The starting design was a nanobody set against a type-4 uracil-DNA glycosylase from Bacillota, a DNA repair enzyme. Its CDR2 met a patch of loops and neighboring side chains, while CDR3 and the framework gathered around the target's C-terminal end. Both the structures and the effects on binding described here were computed, and none was measured.

Target sequence: MKEQELQKLNNKILEEHKDKEIVLGDGTVDSSIILVGEAPGANEVKLKKPFVGQAGKHLEEFLDILELQRKELYITNTVKFRPTRISKKTGRKINRAPSKKAIESFKEYLLTEIDIIKPDFIVTLGNIPLKTLVEDSNVKIGELHGKLQKVCINNKEYILFPLYHPAAVIYRKELKEVYYNDLYKLKEVLKKKVY

Starting nanobody: QVQLQESGGGLVQAGGSLRLSCAASGYTSSIIKTGWYRQAPGKEREFVAAIFGGGLTFYADSVKGRFTISRDNAKNTVYLQMNSLKPEDTAVYYCAALVTLDGINEYWGQGTQVTVSS

In silico complex, binder last:
């Protein structure tokens, strides 16, 4: 049932975006936790798996702190292809933030993914998945990080825990401490606290 | 809107076993997580184990390998199987649920006494 519905969704994404290198969500349809990133990078496209490049190293640390295994999460992205531009300095493809159009074109797939899986918890990494799932472009990760949110998707309420994107914290030391503090707060919510 | 009732406590000798039950009623479809907590006299309440709707479980280090949390969805009941009990496990055991109804709320049972004699 859930597996068949997810397979239908994944086939639809692939069929409607044949011109793109799609990276589908990864994990069991019965996962209690869904992890939602922004978009795949170069290594994710190459290996056709989310969170395997530098993002994968951050995921390993995330899993270690939370005392979880990758197989215990469902992992996906808001935009399921790699947005790129040409670097003026090097002439090579580099990552770019997904456009508003790309986010809007993939939003319904993400909402459907969540509606199929019906996780107990949603964890978002960065502004883009947060804004997409809260359905409010005015919210900001700087205001909501580490604070449980309640979101409604297809008339069902979910708990969302927003985190800074780990790649963003590499460039700002002060956000690194905030990210780790929030991650330990998530651990408390998942394990020791009732809420 | 959610009521929790614990049962299965009692007196047991060290090395023995008990199974606690937490029966839920009311708006049980809104329960995200059910957990067991315990409080010994003069101590703070501490986490024991939790189970999520999707089946993900967590255990306190002090009980890992000895206790097992499980769920029967048809009965709306969460169980805590406690094996290899130690005197240090003596406490009142509480069941609690995280619920997404009118916000994010917690509901608690009244507790059941577990006493482990040496």
């Amino acid at each position: 049932m859930k597996e068949q519905e997810l397979q239908k969704l994944n086939n639809k994404i692939l069929e409607e975006h044949k011109d793109k290198e799609i990276v589908l969500g990864d994990g069991t349809v019965d996962s209690s936790i869904i992890l939602v990133g922004e978009a795949p990078g170069a290594n994710e496209v190459k290996l056709k798996k989310p969170f395997v490049g530098q993002a994968g190293k951050h995921l390993e640390e995330f899993l270690d702190i939370l005392e979880l295994q990758r197989k215990e999460l469902y992992i996906t992205n808001t935009v399921k292809f790699r947005p790129t531009r040409i670097s003026k300095k090097t002439g090579r493809k580099i990552n770019r933030a997904p456009s508003k159009k790309a986010i809007e074109s993939f939003k319904e797939y993400l909402l459907t993914e969540i509606d199929i899986i019906k996780p107990d918890f949603i964890v978002t990494l960065g502004n883009i998945p947060l804004k997409t799932l809260v359905e409010d472009s005015n919210v900001k990760i700087g205001e909501l990080h580490g604070k449980l949110q309640k979101v409604c998707i297809n008339n069902k309420e979910y708990i969302l825990f927003p985190l800074y994107h780990p790649a963003a914290v590499i460039y700002r030391k002060e956000l690194k401490e905030v990210y780790y503090n929030d991650l330990y707060k998530l651990k408390e919510v998942l394990k020791k606290k009732v809420y | 809107q959610v009521q929790l009732q614990e049962s299965g406590g009692g007196l047991v000798q060290a090395g023995g076993s008990l199974r606690l039950s937490c029966a839920a009623s009311g708006y049980t479809s809104s329960i995200i997580k059910t957990g067991w907590y315990r409080q010994a006299p003069g101590k703070e309440r501490e986490f024991v184990a939790a189970i999520f709707g999707g089946g993900l479980t967590f255990y306190a280090d002090s009980v890992k390998g000895r206790f097992t949390i499980s769920r029967d969805n048809a009965k709306n009941t969460v169980y805590l199987q406690m094996n290899s009990l130690k005197p240090e496990d003596t406490a009142v055991y509480y069941c609690a649920a995280l619920v997404t109804l009118d916000g994010i709320n917690e509901y608690w049972g009244q507790g059941t006494q577990v006493t482990v004699s040496s």

Numbering runs sequentially along each chain, not by an antibody scheme. The nanobody's CDR2 lay against the target's Ser32, Leu68, Asp120 and Phe121, and CDR3 covered its Ile159 and Val194. The nanobody's Lys33 and Tyr37 hydrogen-bonded to the target's C-terminal backbone. Each candidate was built on the working design, the best so far, and compared with it.

The first candidate was G54E/A96W. In CDR2, Gly54 had made backbone hydrogen bonds to the target's Ser32 and Asp120, and in CDR3, Ala96 had touched its Val194. The pair ranked far lower and gave no reliable pose. Glutamate may have been repelled by the target's Asp30 and Asp120, or tryptophan may have been too big for alanine's space.

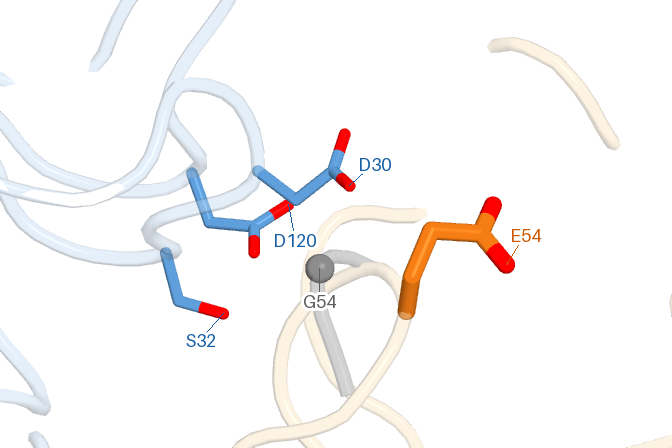
G54E laid onto the earlier pose near Asp30, Ser32 and Asp120, with the old side chain gray, the new one orange and target residues blue. Dashes in these pictures mark polar contacts in a single prediction; the text counts only contacts that most of the models share.

G54K/L98I changed the same glycine along with CDR3's Leu98, which had rested on the target's Ile159, Val194 and Tyr195. It came out ahead in the prediction and became the working design. Lys54 lay along target residues Asp30 to Ser32 and Asp120, and hydrogen-bonded to the backbone of Val29 and Ile117. Ile98 lost the target's Ile159. Lysine's reach and positive charge plausibly suited this acidic patch, despite the target's nearby Lys2.

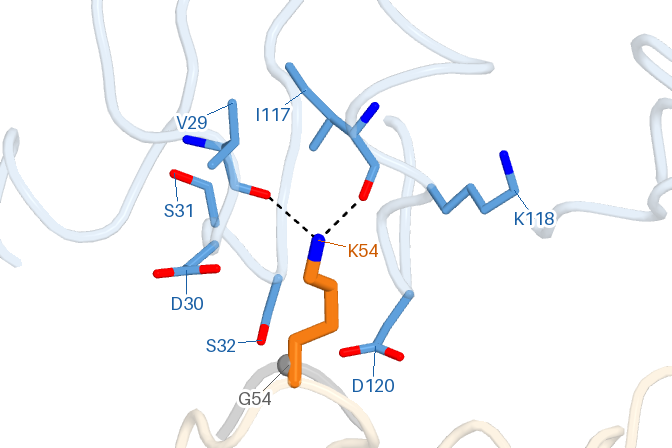
G54K with the target's Val29, Asp30, Ser32, Ile117 and Asp120.

Next came F58R/G103Y. CDR2's Phe58 had sat against the target's Leu68, Leu190 and Lys191, while CDR3's Gly103 only grazed its Lys150 and Glu157. This was expected to reduce affinity sharply. Arg58 kept those neighbors and added hydrogen bonds to the backbone of the target's Leu66 and Glu67, and Tyr103 made little contact. However, the nanobody's Ile32, Thr100 and Ile104 all lost the target's Ile159, suggesting that a hydrophobic cluster had come apart.

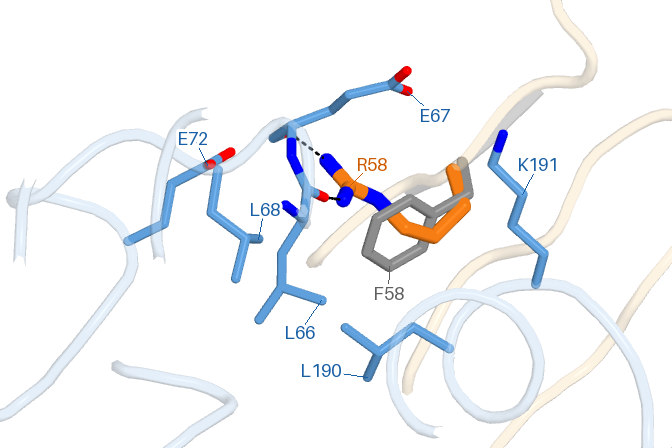
F58R with the target's Leu66, Glu67, Leu68, Leu190 and Lys191.

In L56I/T100S, the old Leu56 had touched the target's Ser32, Ile33, Leu68 and Glu72, with a backbone hydrogen bond to Ser32, and Thr100 had leaned on its Ile159. Conservative as the swaps looked, the candidate ranked much lower. Ile56 kept the packing but lost the hydrogen bond, and Ser100 hardly reached the target. Branching near the backbone at 56 or the missing methyl at 100 could have been responsible.

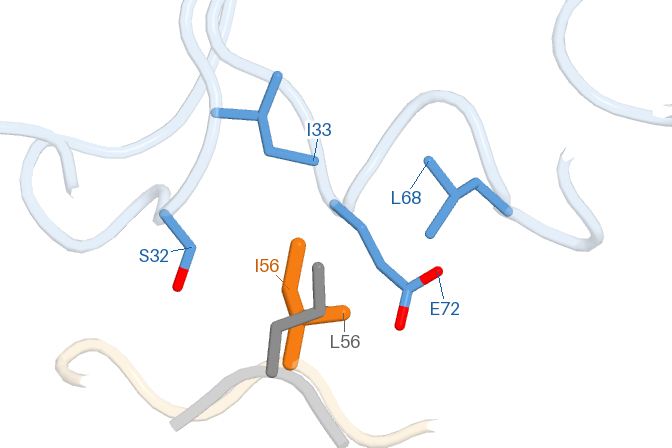
L56I with the target's Ser32, Ile33, Leu68 and Glu72.

G53R/F58D replaced Gly53, whose backbone bonded to the target's Asp120, and Phe58 on the target's leucines. It fell far behind in the prediction, with no dependable pose. Arginine may have crowded the CDR2 turn, and aspartate would have been a poor partner for a greasy surface.

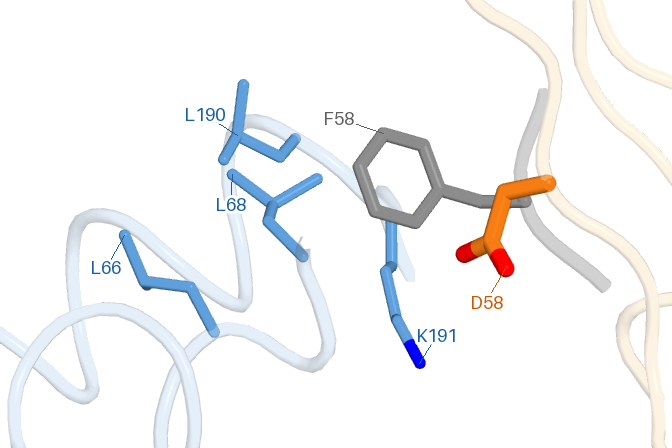
F58D with the target's Leu66, Leu68, Leu190 and Lys191.

K54N/G103W exchanged the lysine bonded to the target's Val29 and Ile117, plus the barely engaged Gly103. It ranked lower. Asn54 kept similar packing but bonded to the backbone of the target's Ser31 and Lys118 instead, while Trp103 only brushed its Lys150. Losing the positive charge may have mattered, as may the added bulk in CDR3.

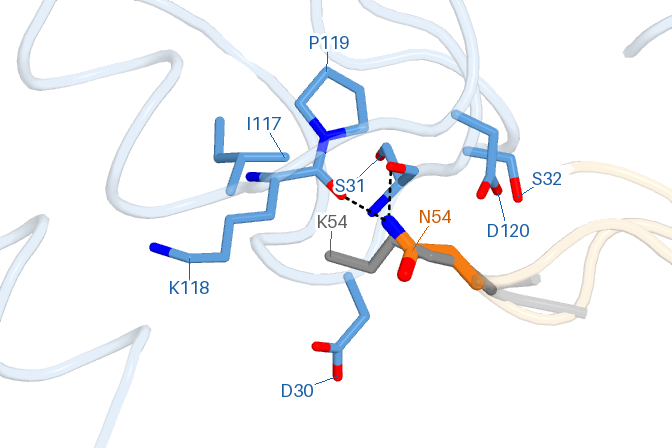
K54N with the target's Asp30, Ser31, Ser32, Lys118 and Asp120.

L56D/F58W altered both CDR2 residues that touched the target's Leu68. A large drop in affinity was predicted, and no pose could be trusted. Aspartate would have put a negative charge near the target's Glu72, and tryptophan may not have fitted where phenylalanine had.

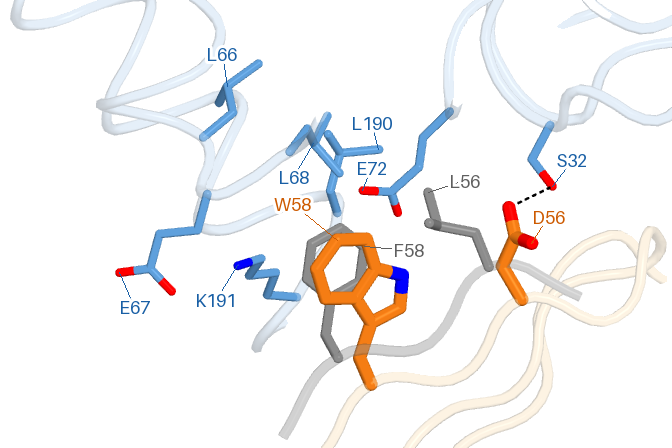
L56D and F58W with the target's Ser32, Leu68, Glu72, Leu190 and Lys191.

With F52K/D102E, the outgoing Phe52 in CDR2 had lain against the target's Asp120 and Leu190, and Asp102 in CDR3 had skimmed its Lys150 and Glu157. This candidate ranked far lower and could not be placed with confidence. Lysine's charge was perhaps costly to bury in that partly hydrophobic spot, even beside an aspartate, though Glu102 could also have contributed.

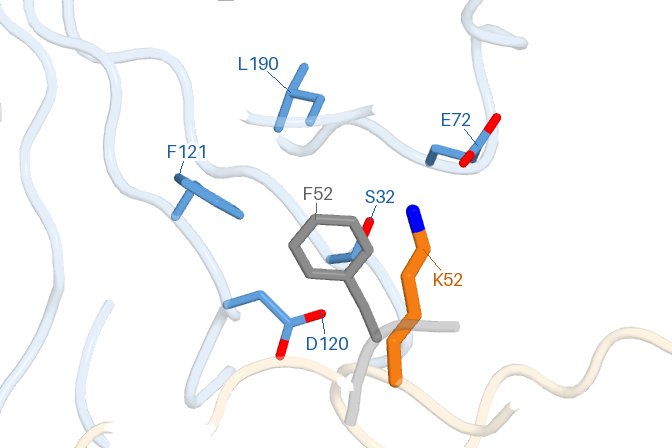
F52K with the target's Ser32, Asp120, Phe121 and Leu190.

I98L/T100V restored the original leucine in place of Ile98, which touched the target's Val194 and Tyr195, and replaced the threonine on its Ile159. The pair was expected to enhance affinity and became the working design. Leu98 regained the target's Ile159, and Val100 touched both that residue and Lys150. Valine has threonine's shape with a methyl for the hydroxyl, so together the swaps probably gave the patch a better nonpolar cover.

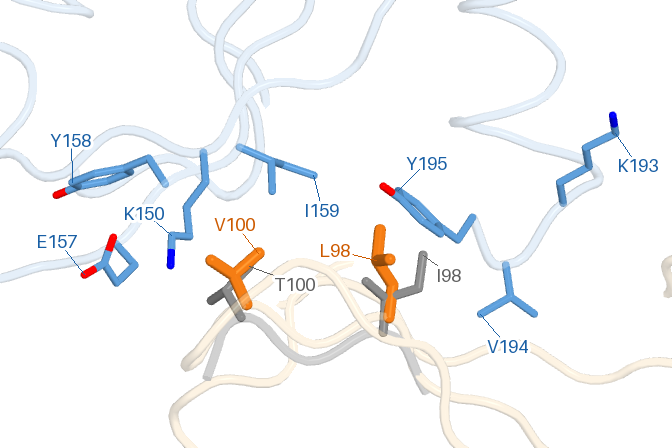
I98L and T100V with the target's Lys150, Ile159, Val194 and Tyr195.

I32D/K54G changed CDR1's Ile32, then resting on the target's Asp120, and removed the lysine running along its Asp30 to Ser32. The prediction put it behind. Asp32 sat close to the like-charged target Asp120, and Gly54 offered only backbone hydrogen bonds. Repulsion and the lost lysine contacts were both plausible causes.

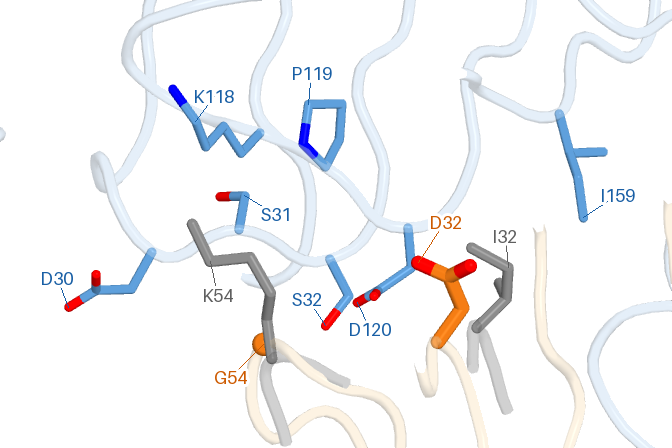
I32D and K54G with the target's Asp30, Ser31, Ser32 and Asp120.

L56F/I104L involved the leucine beside the target's Ser32 and Ile33, and CDR3's Ile104, which touched its Leu148 and Ile159. It ranked much lower. Leu104 kept those partners and added the target's Tyr195, but Phe56 lost Ile33 and Ser32, hydrogen bond included. That pointed to a poor fit for the ring, without clearing the other swap.

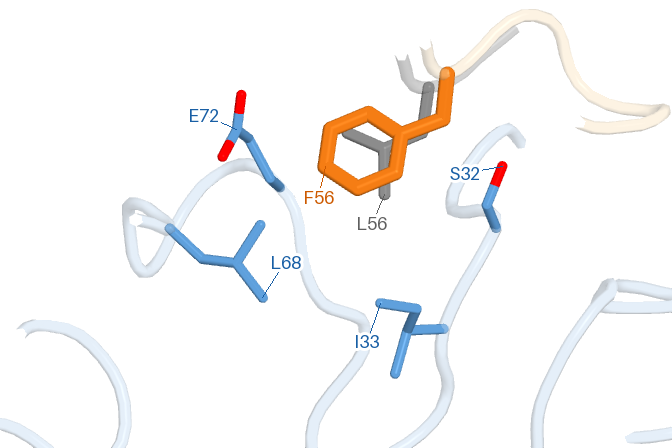
L56F with the target's Ser32, Ile33, Leu68 and Glu72.

In V100F/E106M, Val100 had touched the target's Lys150 and Ile159, and CDR3's Glu106 its Val194. The candidate came out far behind in the prediction. Yet Phe100 spread onto the target's Leu148 and Gln149, the backbones of Phe100 and Leu101 bonded to the target's Lys150, and Met106 still met its Val194. The contacts did not explain the loss.

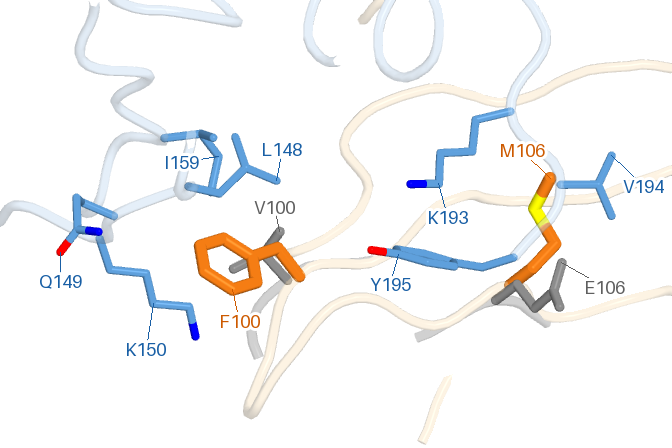
V100F and E106M, with the old binder laid onto the new pose, beside the target's Leu148, Lys150, Ile159 and Val194.

G55D/F58W paired a swap at CDR2's Gly55, which scarcely touched the target's Ser32, with another at Phe58 on its leucines. Affinity was expected to fall steeply, and no credible pose emerged. Both candidates carrying Trp58 had now behaved this way, which cast suspicion on its size, although each also put an aspartate into CDR2.

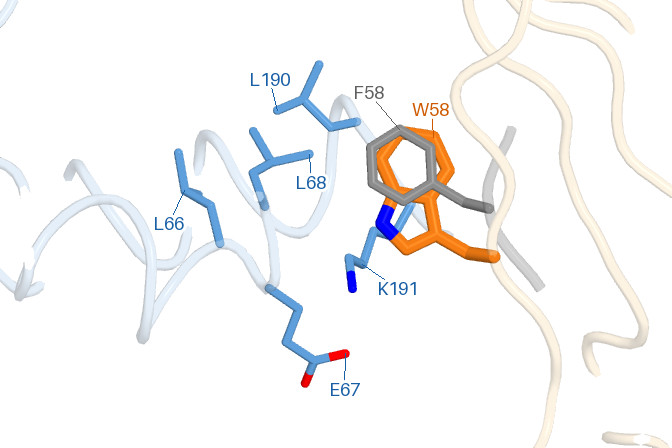
F58W with the target's Leu66, Glu67, Leu68, Leu190 and Lys191.

F52L/D102G shrank the phenylalanine on the target's Asp120 and Leu190, and removed the aspartate that grazed its Lys150. It ranked higher and became the working design. Leu52 settled against the target's Ser32, Asp120 and Phe121, and the backbone of Gly102 hydrogen-bonded to its Lys150 and Glu157. Leucine may have fitted more snugly, while glycine may have let CDR3 approach without a negative charge near the target's Glu157.

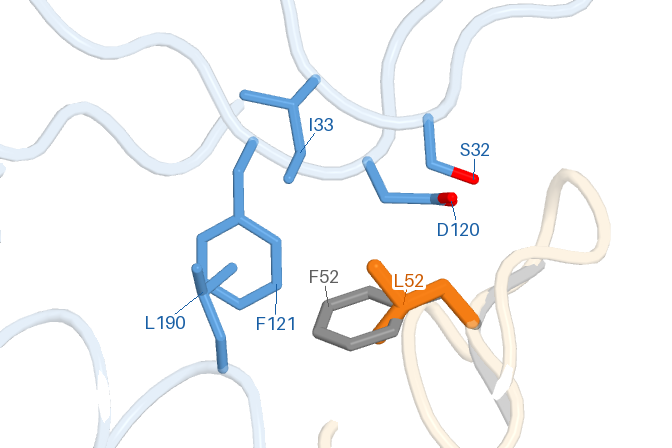
F52L with the target's Ser32, Asp120, Phe121 and Leu190.

L52S/G103W replaced that leucine on the target's Ser32, Asp120 and Phe121, together with Gly103 at the edge of the interface. It was expected to reduce affinity. Ser52 hydrogen-bonded to the target's Ser32 and Asp120 but lost Phe121, and Trp103 again added almost nothing. Polar bonds may not have repaid the lost packing, though both candidates with Trp103 had ranked lower.

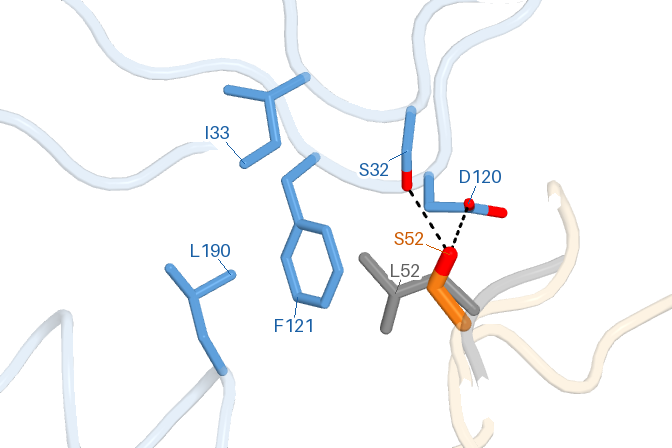
L52S with the target's Ser32, Asp120 and Phe121.

The best design overall carried F52L/G54K/T100V/D102G and ranked far higher than the start, with a confidently predicted interface.

Final nanobody: QVQLQESGGGLVQAGGSLRLSCAASGYTSSIIKTGWYRQAPGKEREFVAAILGKGLTFYADSVKGRFTISRDNAKNTVYLQMNSLKPEDTAVYYCAALVVLGGINEYWGQGTQVTVSS

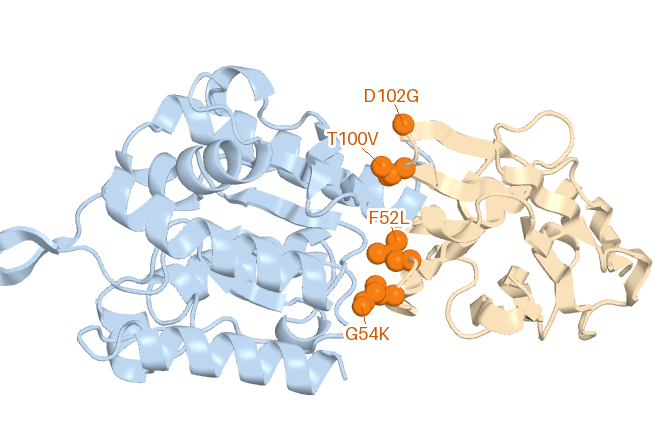
The final complex, with the target pale blue, the nanobody pale orange and side chains that differ from the start as orange spheres.

Because every swap came with a partner, the lessons for single positions remained inferences. In CDR2, the predictions favored lysine at 54, reaching the backbone carbonyls beside the target's Asp30 and Asp120, and a medium hydrophobe at 52 against its Phe121. They also favored keeping Gly53 and Gly55, Leu56 beside the target's Ser32, and Phe58 on its Leu68 and Leu190.

Around the target's Ile159, they favored modest aliphatic side chains at nanobody positions 32, 98, 100 and 104, with glycine at 102 for backbone hydrogen bonds. The nanobody's Lys33, Tyr37, Phe47 and Trp108 held the target's C-terminal end and were never varied, while Ala96 and Glu106 stayed on its Val194.

The predictions went against candidates with acidic residues in CDR2 or near the target's Asp120, polar or charged replacements at 52 and 58, and larger aromatics at 56, 58, 96, 100 or 103. Extra contacts alone were no guarantee of a higher rank.